Side-chain changes in a minibinder designed against a DUF4440 domain-containing protein

The target was a DUF4440 domain-containing protein.

Target sequence: MSQESPLFRKASAEVIDFHRFFEAWYDAATADDTDFSRCERAFGQAFHMIPPTGRIFGRAETIELIRANRASFHGDFTIEISDIRVSFETEDVIVLAYVEAQSRAGTYSRRQASALFTASSSAPNGVEWQHLHETWLQMPETRQVPKNQK

Starting binder sequence: SDFDELLDNADFSDEELQELIRQAFEELDRSVEDYKDSENAEKVELLKEAVVERPAEYIPDPDNIEDLSERQKKNLLRFAFKIIREIRSLPA

A model of the two together, with the target as the first chain:
């Protein structure tokens, strides 16, 4: 029922679409064809995020870190989003929980995200990220098959 | 770039890759110091942070750079040198 709200549809699409932008921006093969202005339009003016390391990044720092990571991977960075659900919703505000699984140059990790969105007609999917908090579900770990499978 | 080709084509030992990473981190520390009074000081600190924090996305104990795979060491070095060049192009 609540998963069909207009705000839920916009925020869910934004979670998925932003992480597709992430993959494309970070990959040397696709970064040149990726419009960075999307990143700049996605975040509200008061945006902050807290990655699993616990550091707090404001909007400008987050955008600059994403810009700096342009083309820093070579076909070995992928993200899978799963388990999107509503934690809280009003007419104007939605909090989504989702799982972000990453593969980074042979390392696998999973983080639990909690993200707050508000409606914004100028944003890529009609919502702006206002806050993002992440915790480790699975800390980074090499995914190669162990040579001594004992 | 010439450095990317060097990394791809040369047979660096694991110890050589580790030493290059340590040298890149030292250069980033020098960049922060060289730019401390610059209008770009905050940007330089953030760019250094982007590089030195990358091992935390690869391994559980990011201080142990020897635990990075060869591919991850090369990825980190390519990124580090790209960022060092970017920093050094900024007004001091």
């Amino acid at each position: 029922m609540s998963q069909e709200s207009p705000l839920f549809r916009k925020a869910s699409a934004e979670v998925i679409d932003f992480h597709r932008f992430f993959e494309a921006w970070y990959d040397a093969a696709t970064a040149d064809d990726t419009d960075f202005s999307r990143c700049e339009r996605a975040f509200g003016q008061a945006f902050h995020m807290i990655p699993p390391t616990g550091r707090i990044f404001g909007r400008a720092e987050t955008i600059e870190l994403i810009r700096a990571n342009r083309a820093s991977f070579h076909g070995d960075f992928t993200i899978e989003i799963s388990d999107i659900r509503v934690s809280f919703e009003t007419e104007d505000v939605i909090v989504l929980a989702y799982v972000e699984a990453q593969s980074r140059a042979g390392t696998y990790s999973r983080r639990q995200a909690s993200a707050l969105f508000t409606a914004s007609s100028s944003a890529p999917n009609g919502v702006e990220w206002q806050h993002l908090h992440e915790t480790w579900l699975q800390m980074p770990e090499t995914r190669q098959v162990p040579k001594n499978q004992k | 770039s010439d450095f990317d080709e060097l990394l791809d084509n040369a047979d660096f030992s694991d110890e050589e890759l580790q030493e290059l990473i340590r040298q890149a981190f030292e250069e980033l520390d020098r960049s922060v110091e060289d730019y401390k009074d610059s209008e770009n000081a905050e940007k330089v600190e953030l760019l250094k942070e982007a590089v030195v924090e990358r091992p935390a996305e690869y391994i559980p104990d990011p201080d142990n750079i020897e635990d990075l795979s060869e591919r991850q060491k090369k990825n980190l070095l390519r990124f580090a040198f790209k960022i060092i060049r970017e920093i050094r192009s900024l007004p001091a």

All structures and outcomes described here were computed by a model, and none was measured in an experiment.

The first mutant, K43N, was predicted to be very harmful. In the starting design, K43 on the binder's third helix formed a salt bridge with target E64, while also lying near the like charge of target R67. With asparagine, the model found no reliable placement for the binder. A shorter, neutral side chain cannot supply that ion pair, which suggested that the attraction to E64 mattered more than any repulsion from R67.

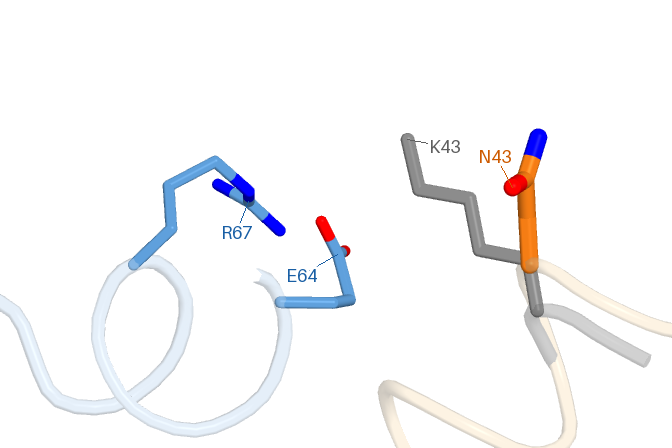
K43N overlaid on the earlier design's pose beside target E64 and R67, with the old side chain in gray, the new one in orange and target residues in blue. Here and below, any dashes link polar atoms that lie close in one sampled model; some don't hold up in repeat predictions, and the text doesn't count them.

Q72E, on the binder's fourth helix, was computed to be unfavorable. The glutamine had hydrogen-bonded to target T107 and to the backbone of target A105, and glutamate kept only the bond to T107. An amide can donate a hydrogen bond whereas a charged carboxylate cannot, which probably explained the loss. New contacts elsewhere, from binder E53 to target R55 and F57 and from binder Y58 to target T107, did not compensate.

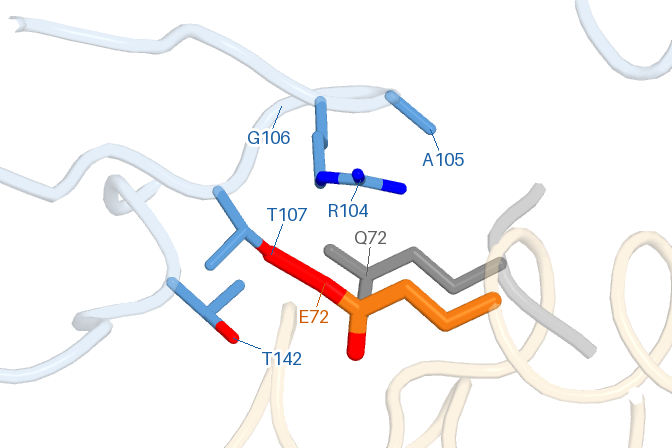
Q72E with target R104, A105, G106, T107 and T142.

For E86W, the predicted effect was strongly negative. Binder E86, farther along the fourth helix, had formed a salt bridge with target R67 despite the nearby negative charge of target E64. Tryptophan replaced the carboxylate with a bulky, uncharged ring system, and the modelled complex became uncertain. Either the missing charge or the added bulk could have been responsible.

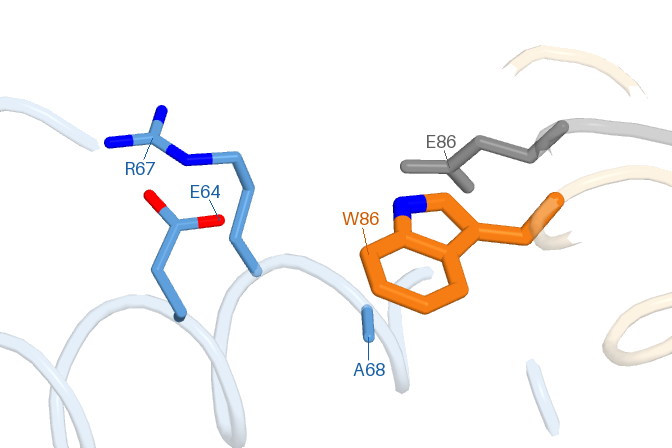
E86W with target E64, R67 and A68.

E86I was predicted to diminish binding sharply. Isoleucine is much smaller than tryptophan, yet it too gave no dependable binding geometry. This pointed away from bulk alone and toward the lost pairing with target R67.

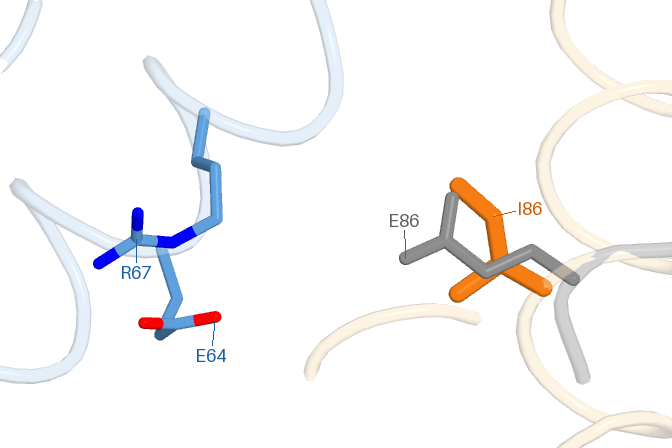
E86I beside target E64 and R67.

The E86P mutant was far less likely to bind, by the model, which could not settle on an arrangement of the two proteins. Proline removed the charge that had paired with target R67, and because it lacks a backbone amide hydrogen, it may also have disturbed the end of the helix.

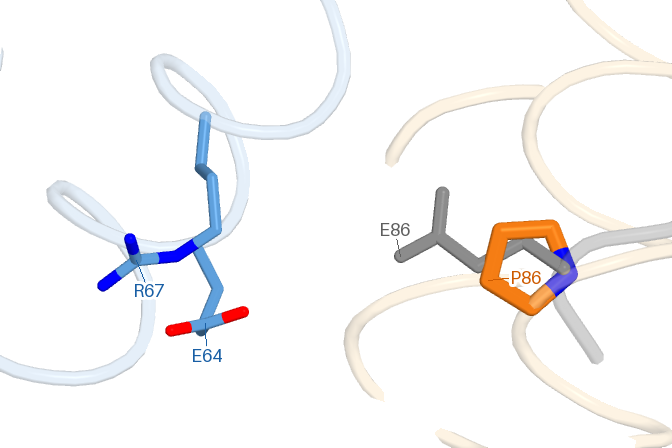
E86P beside target E64 and R67.

Y58T, on the binder's third helix, was computed to be highly unfavorable. The tyrosine had rested against target F73, R104 and A105, while a backbone hydrogen bond linked it to target T107. No trustworthy complex emerged with threonine, whose short, branched side chain presumably could not cover the surface that the aromatic ring had occupied.

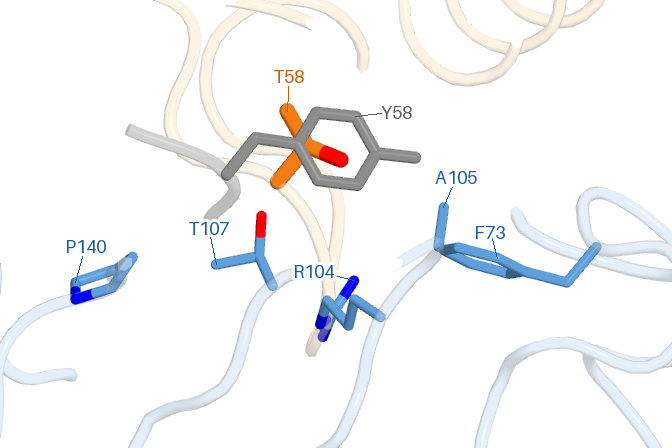
Y58T overlaid on the earlier design's pose, with target F73, R104, A105, T107 and P140.

The predicted effect of E86Y was strongly negative, and the binder's placement was again unresolved. Tyrosine offers a polar hydroxyl but no negative charge for target R67. Aromatic, aliphatic and cyclic replacements had thus fared alike at this position, and the simplest inference was that each suffered from losing the salt bridge.

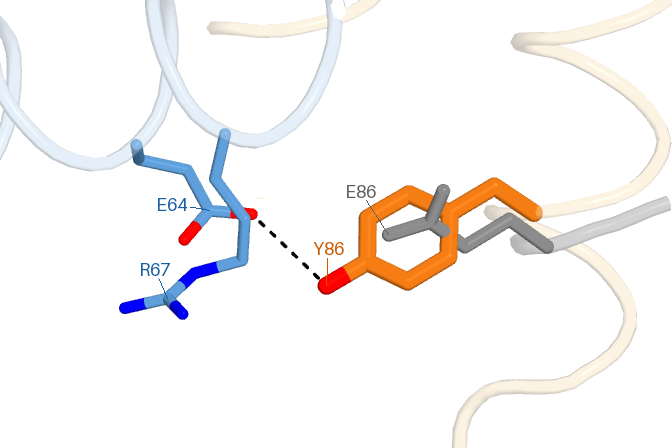
E86Y beside target E64 and R67.

I59V was predicted to be helpful. Binder I59, in the loop after the third helix, had only grazed target P140, and the slightly smaller valine did the same, so the contacts did not explain the gain. The starting sequence with I59V became the working design.

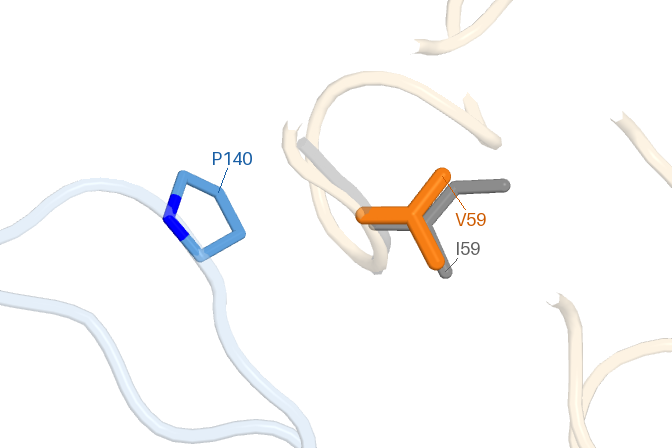
I59V next to target P140.

D8Q made the working design less likely to bind, by the model. D8, on the binder's first helix, had no consistent contact with the target, and glutamine merely brushed target H74. So marginal a contact did not account for the decline, and the aspartate was retained.

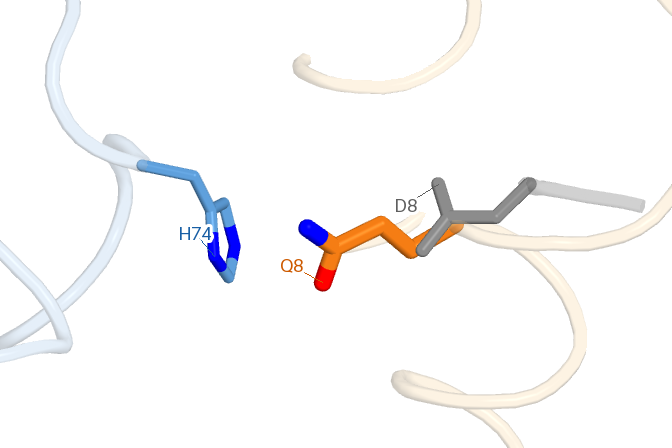
D8Q next to target H74.

E57Q was predicted to be harmless, with no clear gain. Binder E57, on the third helix, had lain against target R104 and formed salt bridges with both R104 and R111. Glutamine preserved the packing and hydrogen-bonded to R111, while binder Y58 gained contact with target A105. A neutral polar group of similar size therefore seemed sufficient beside these arginines, in which case not every salt bridge was essential. The working design kept E57.

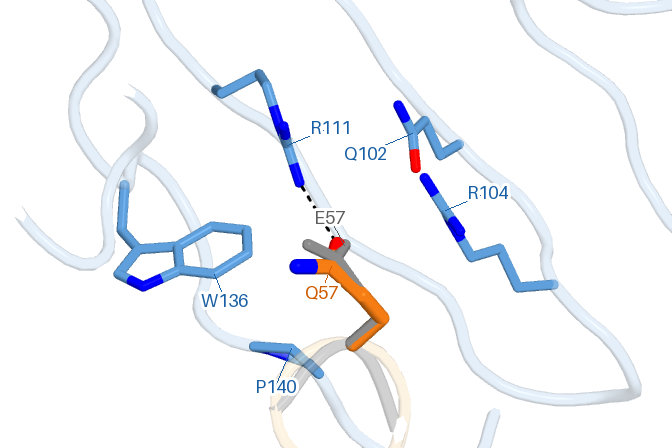
E57Q among target Q102, R104, R111, W136 and P140.

E53L was predicted to boost binding. In the working design, E53 on the binder's third helix had no lasting contact with the target, whereas leucine settled against target F57. A nonpolar side chain suits a phenyl ring better than a carboxylate does, so the benefit plausibly came from covering this hydrophobic surface. Binder Y58 also gained contact with target A105, although the same had happened with E57Q without benefit. E53L joined I59V in the working design.

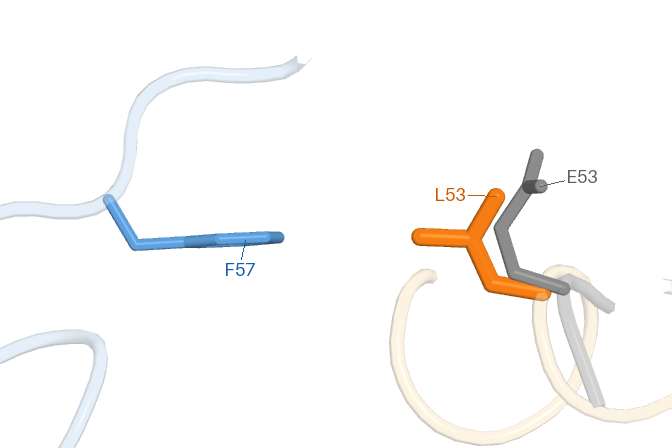
E53L next to target F57.

Y58F was computed to be favorable. Like tyrosine, phenylalanine lay against target F73, R104 and A105, and the backbone hydrogen bond to target T107 persisted. Taken with Y58T, this suggested that the position needed an aromatic ring but not the hydroxyl. Shedding that polar group may have made the ring easier to bury, though the unchanged contacts offered no direct explanation. Y58F was added to the working design.

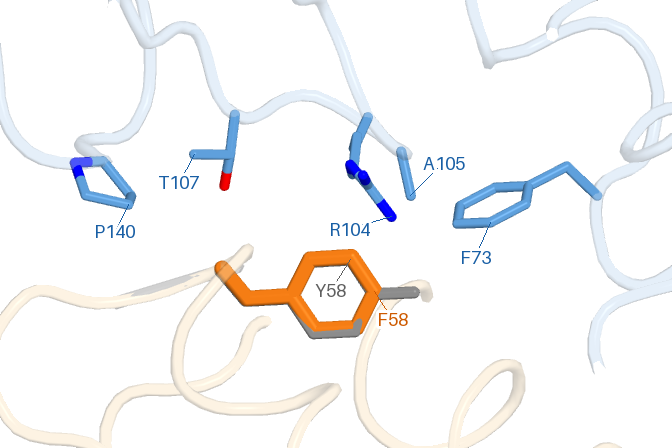
Y58F with target F73, R104, A105, T107 and P140.

A56E was predicted to be severely harmful. Binder A56, on the third helix, had made only light contact with target T53, W136 and P140, yet with glutamate the model could no longer place the binder with any certainty. The alanine probably occupied a confined, largely nonpolar space that could not accept a longer, charged side chain. Light contact evidently did not mean that a position was free to vary.

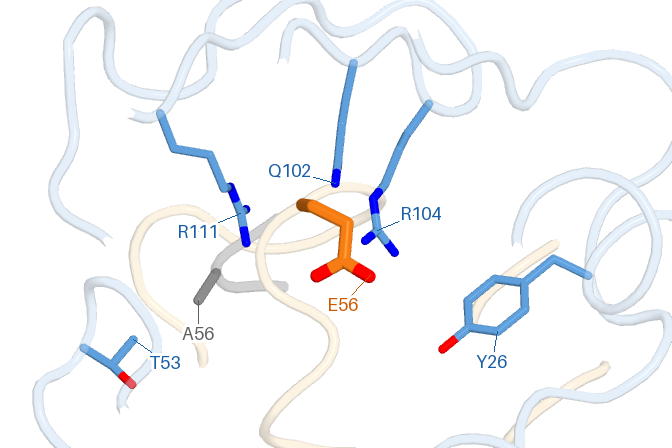
A56E overlaid on the earlier design's pose, with target Y26, T53, Q102, R104 and R111.

R54Q was predicted to diminish binding greatly. From the binder's third helix, R54 had hydrogen-bonded to target N69 and S72 and stacked against target F73, while the shorter glutamine scarcely reached N69. The losses spread to other binder residues: F58 lost its backbone hydrogen bond to target T107, Q72 its packing against target A105, and N75 its hydrogen bond to the backbone of target S72. The arginine therefore appeared to hold the surrounding interface in register, and it was retained.

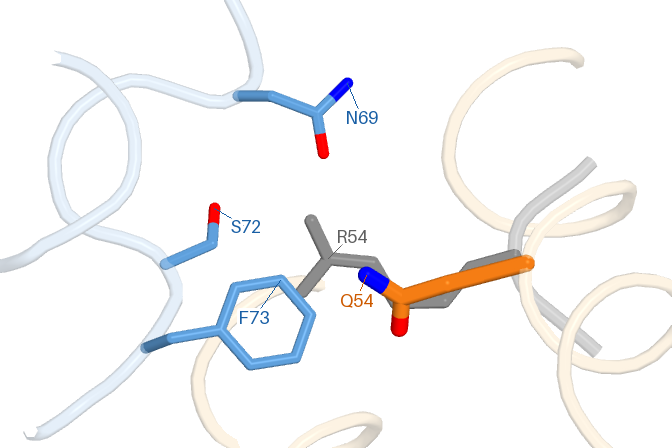
R54Q with target N69, S72 and F73.

For R71K, the predicted effect was essentially neutral. R71, on the binder's fourth helix, had formed a salt bridge with target D76 and leaned on target A105. Lysine kept both interactions and also lay against D76, suggesting that either long, positive side chain could serve. The change was not carried forward.

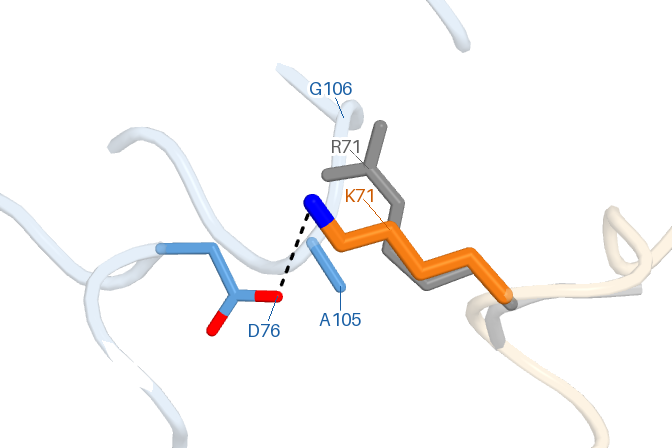
R71K with target D76, A105 and G106.

The best design overall was therefore the working design carrying E53L/Y58F/I59V. It was far more likely to bind than the starting design, by the model, and its interface was predicted with confidence.

Final binder sequence: SDFDELLDNADFSDEELQELIRQAFEELDRSVEDYKDSENAEKVELLKEAVVLRPAEFVPDPDNIEDLSERQKKNLLRFAFKIIREIRSLPA

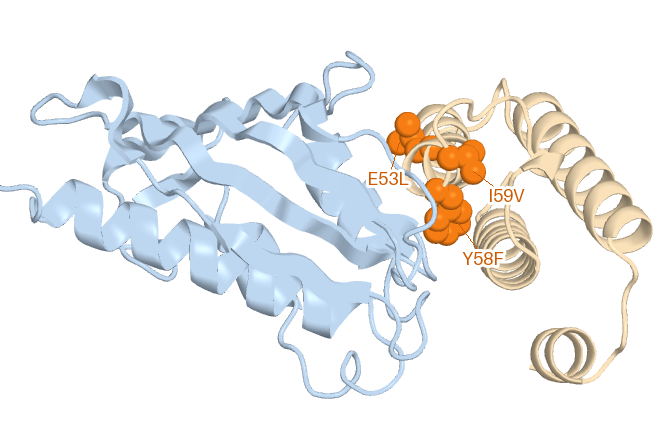
The whole final complex, with the target in pale blue, the binder in pale orange and the side chains changed by E53L/Y58F/I59V as orange spheres.

Taken together, the predictions favored a binder that met this target through its third and fourth helices, with complementary charges for the target's helical E64 and R67 supplied by binder K43 and E86. They favored arginine at binder position 54 to reach target N69, S72 and F73, and an aromatic ring at 58, preferably phenylalanine, against target F73, R104 and A105. Glutamine was preferred at binder position 72, where it bonded to target A105 and T107, and a small side chain at 56. Leucine at 53, near target F57, and valine at 59 were also favored, the latter for no evident reason.

There was some latitude at binder position 57, which accepted glutamate or glutamine, and at 71, which accepted arginine or lysine. Binder L46 and F79 provided nonpolar packing, E49 paired with target R55, and N75 and K82 bonded to the target backbone, but none of these was varied. The changes to avoid, according to the predictions, were removing the charge at binder position 43 or 86, shortening the side chain at 54, losing the ring at 58, introducing glutamate at 56 or 72, and replacing D8 with glutamine.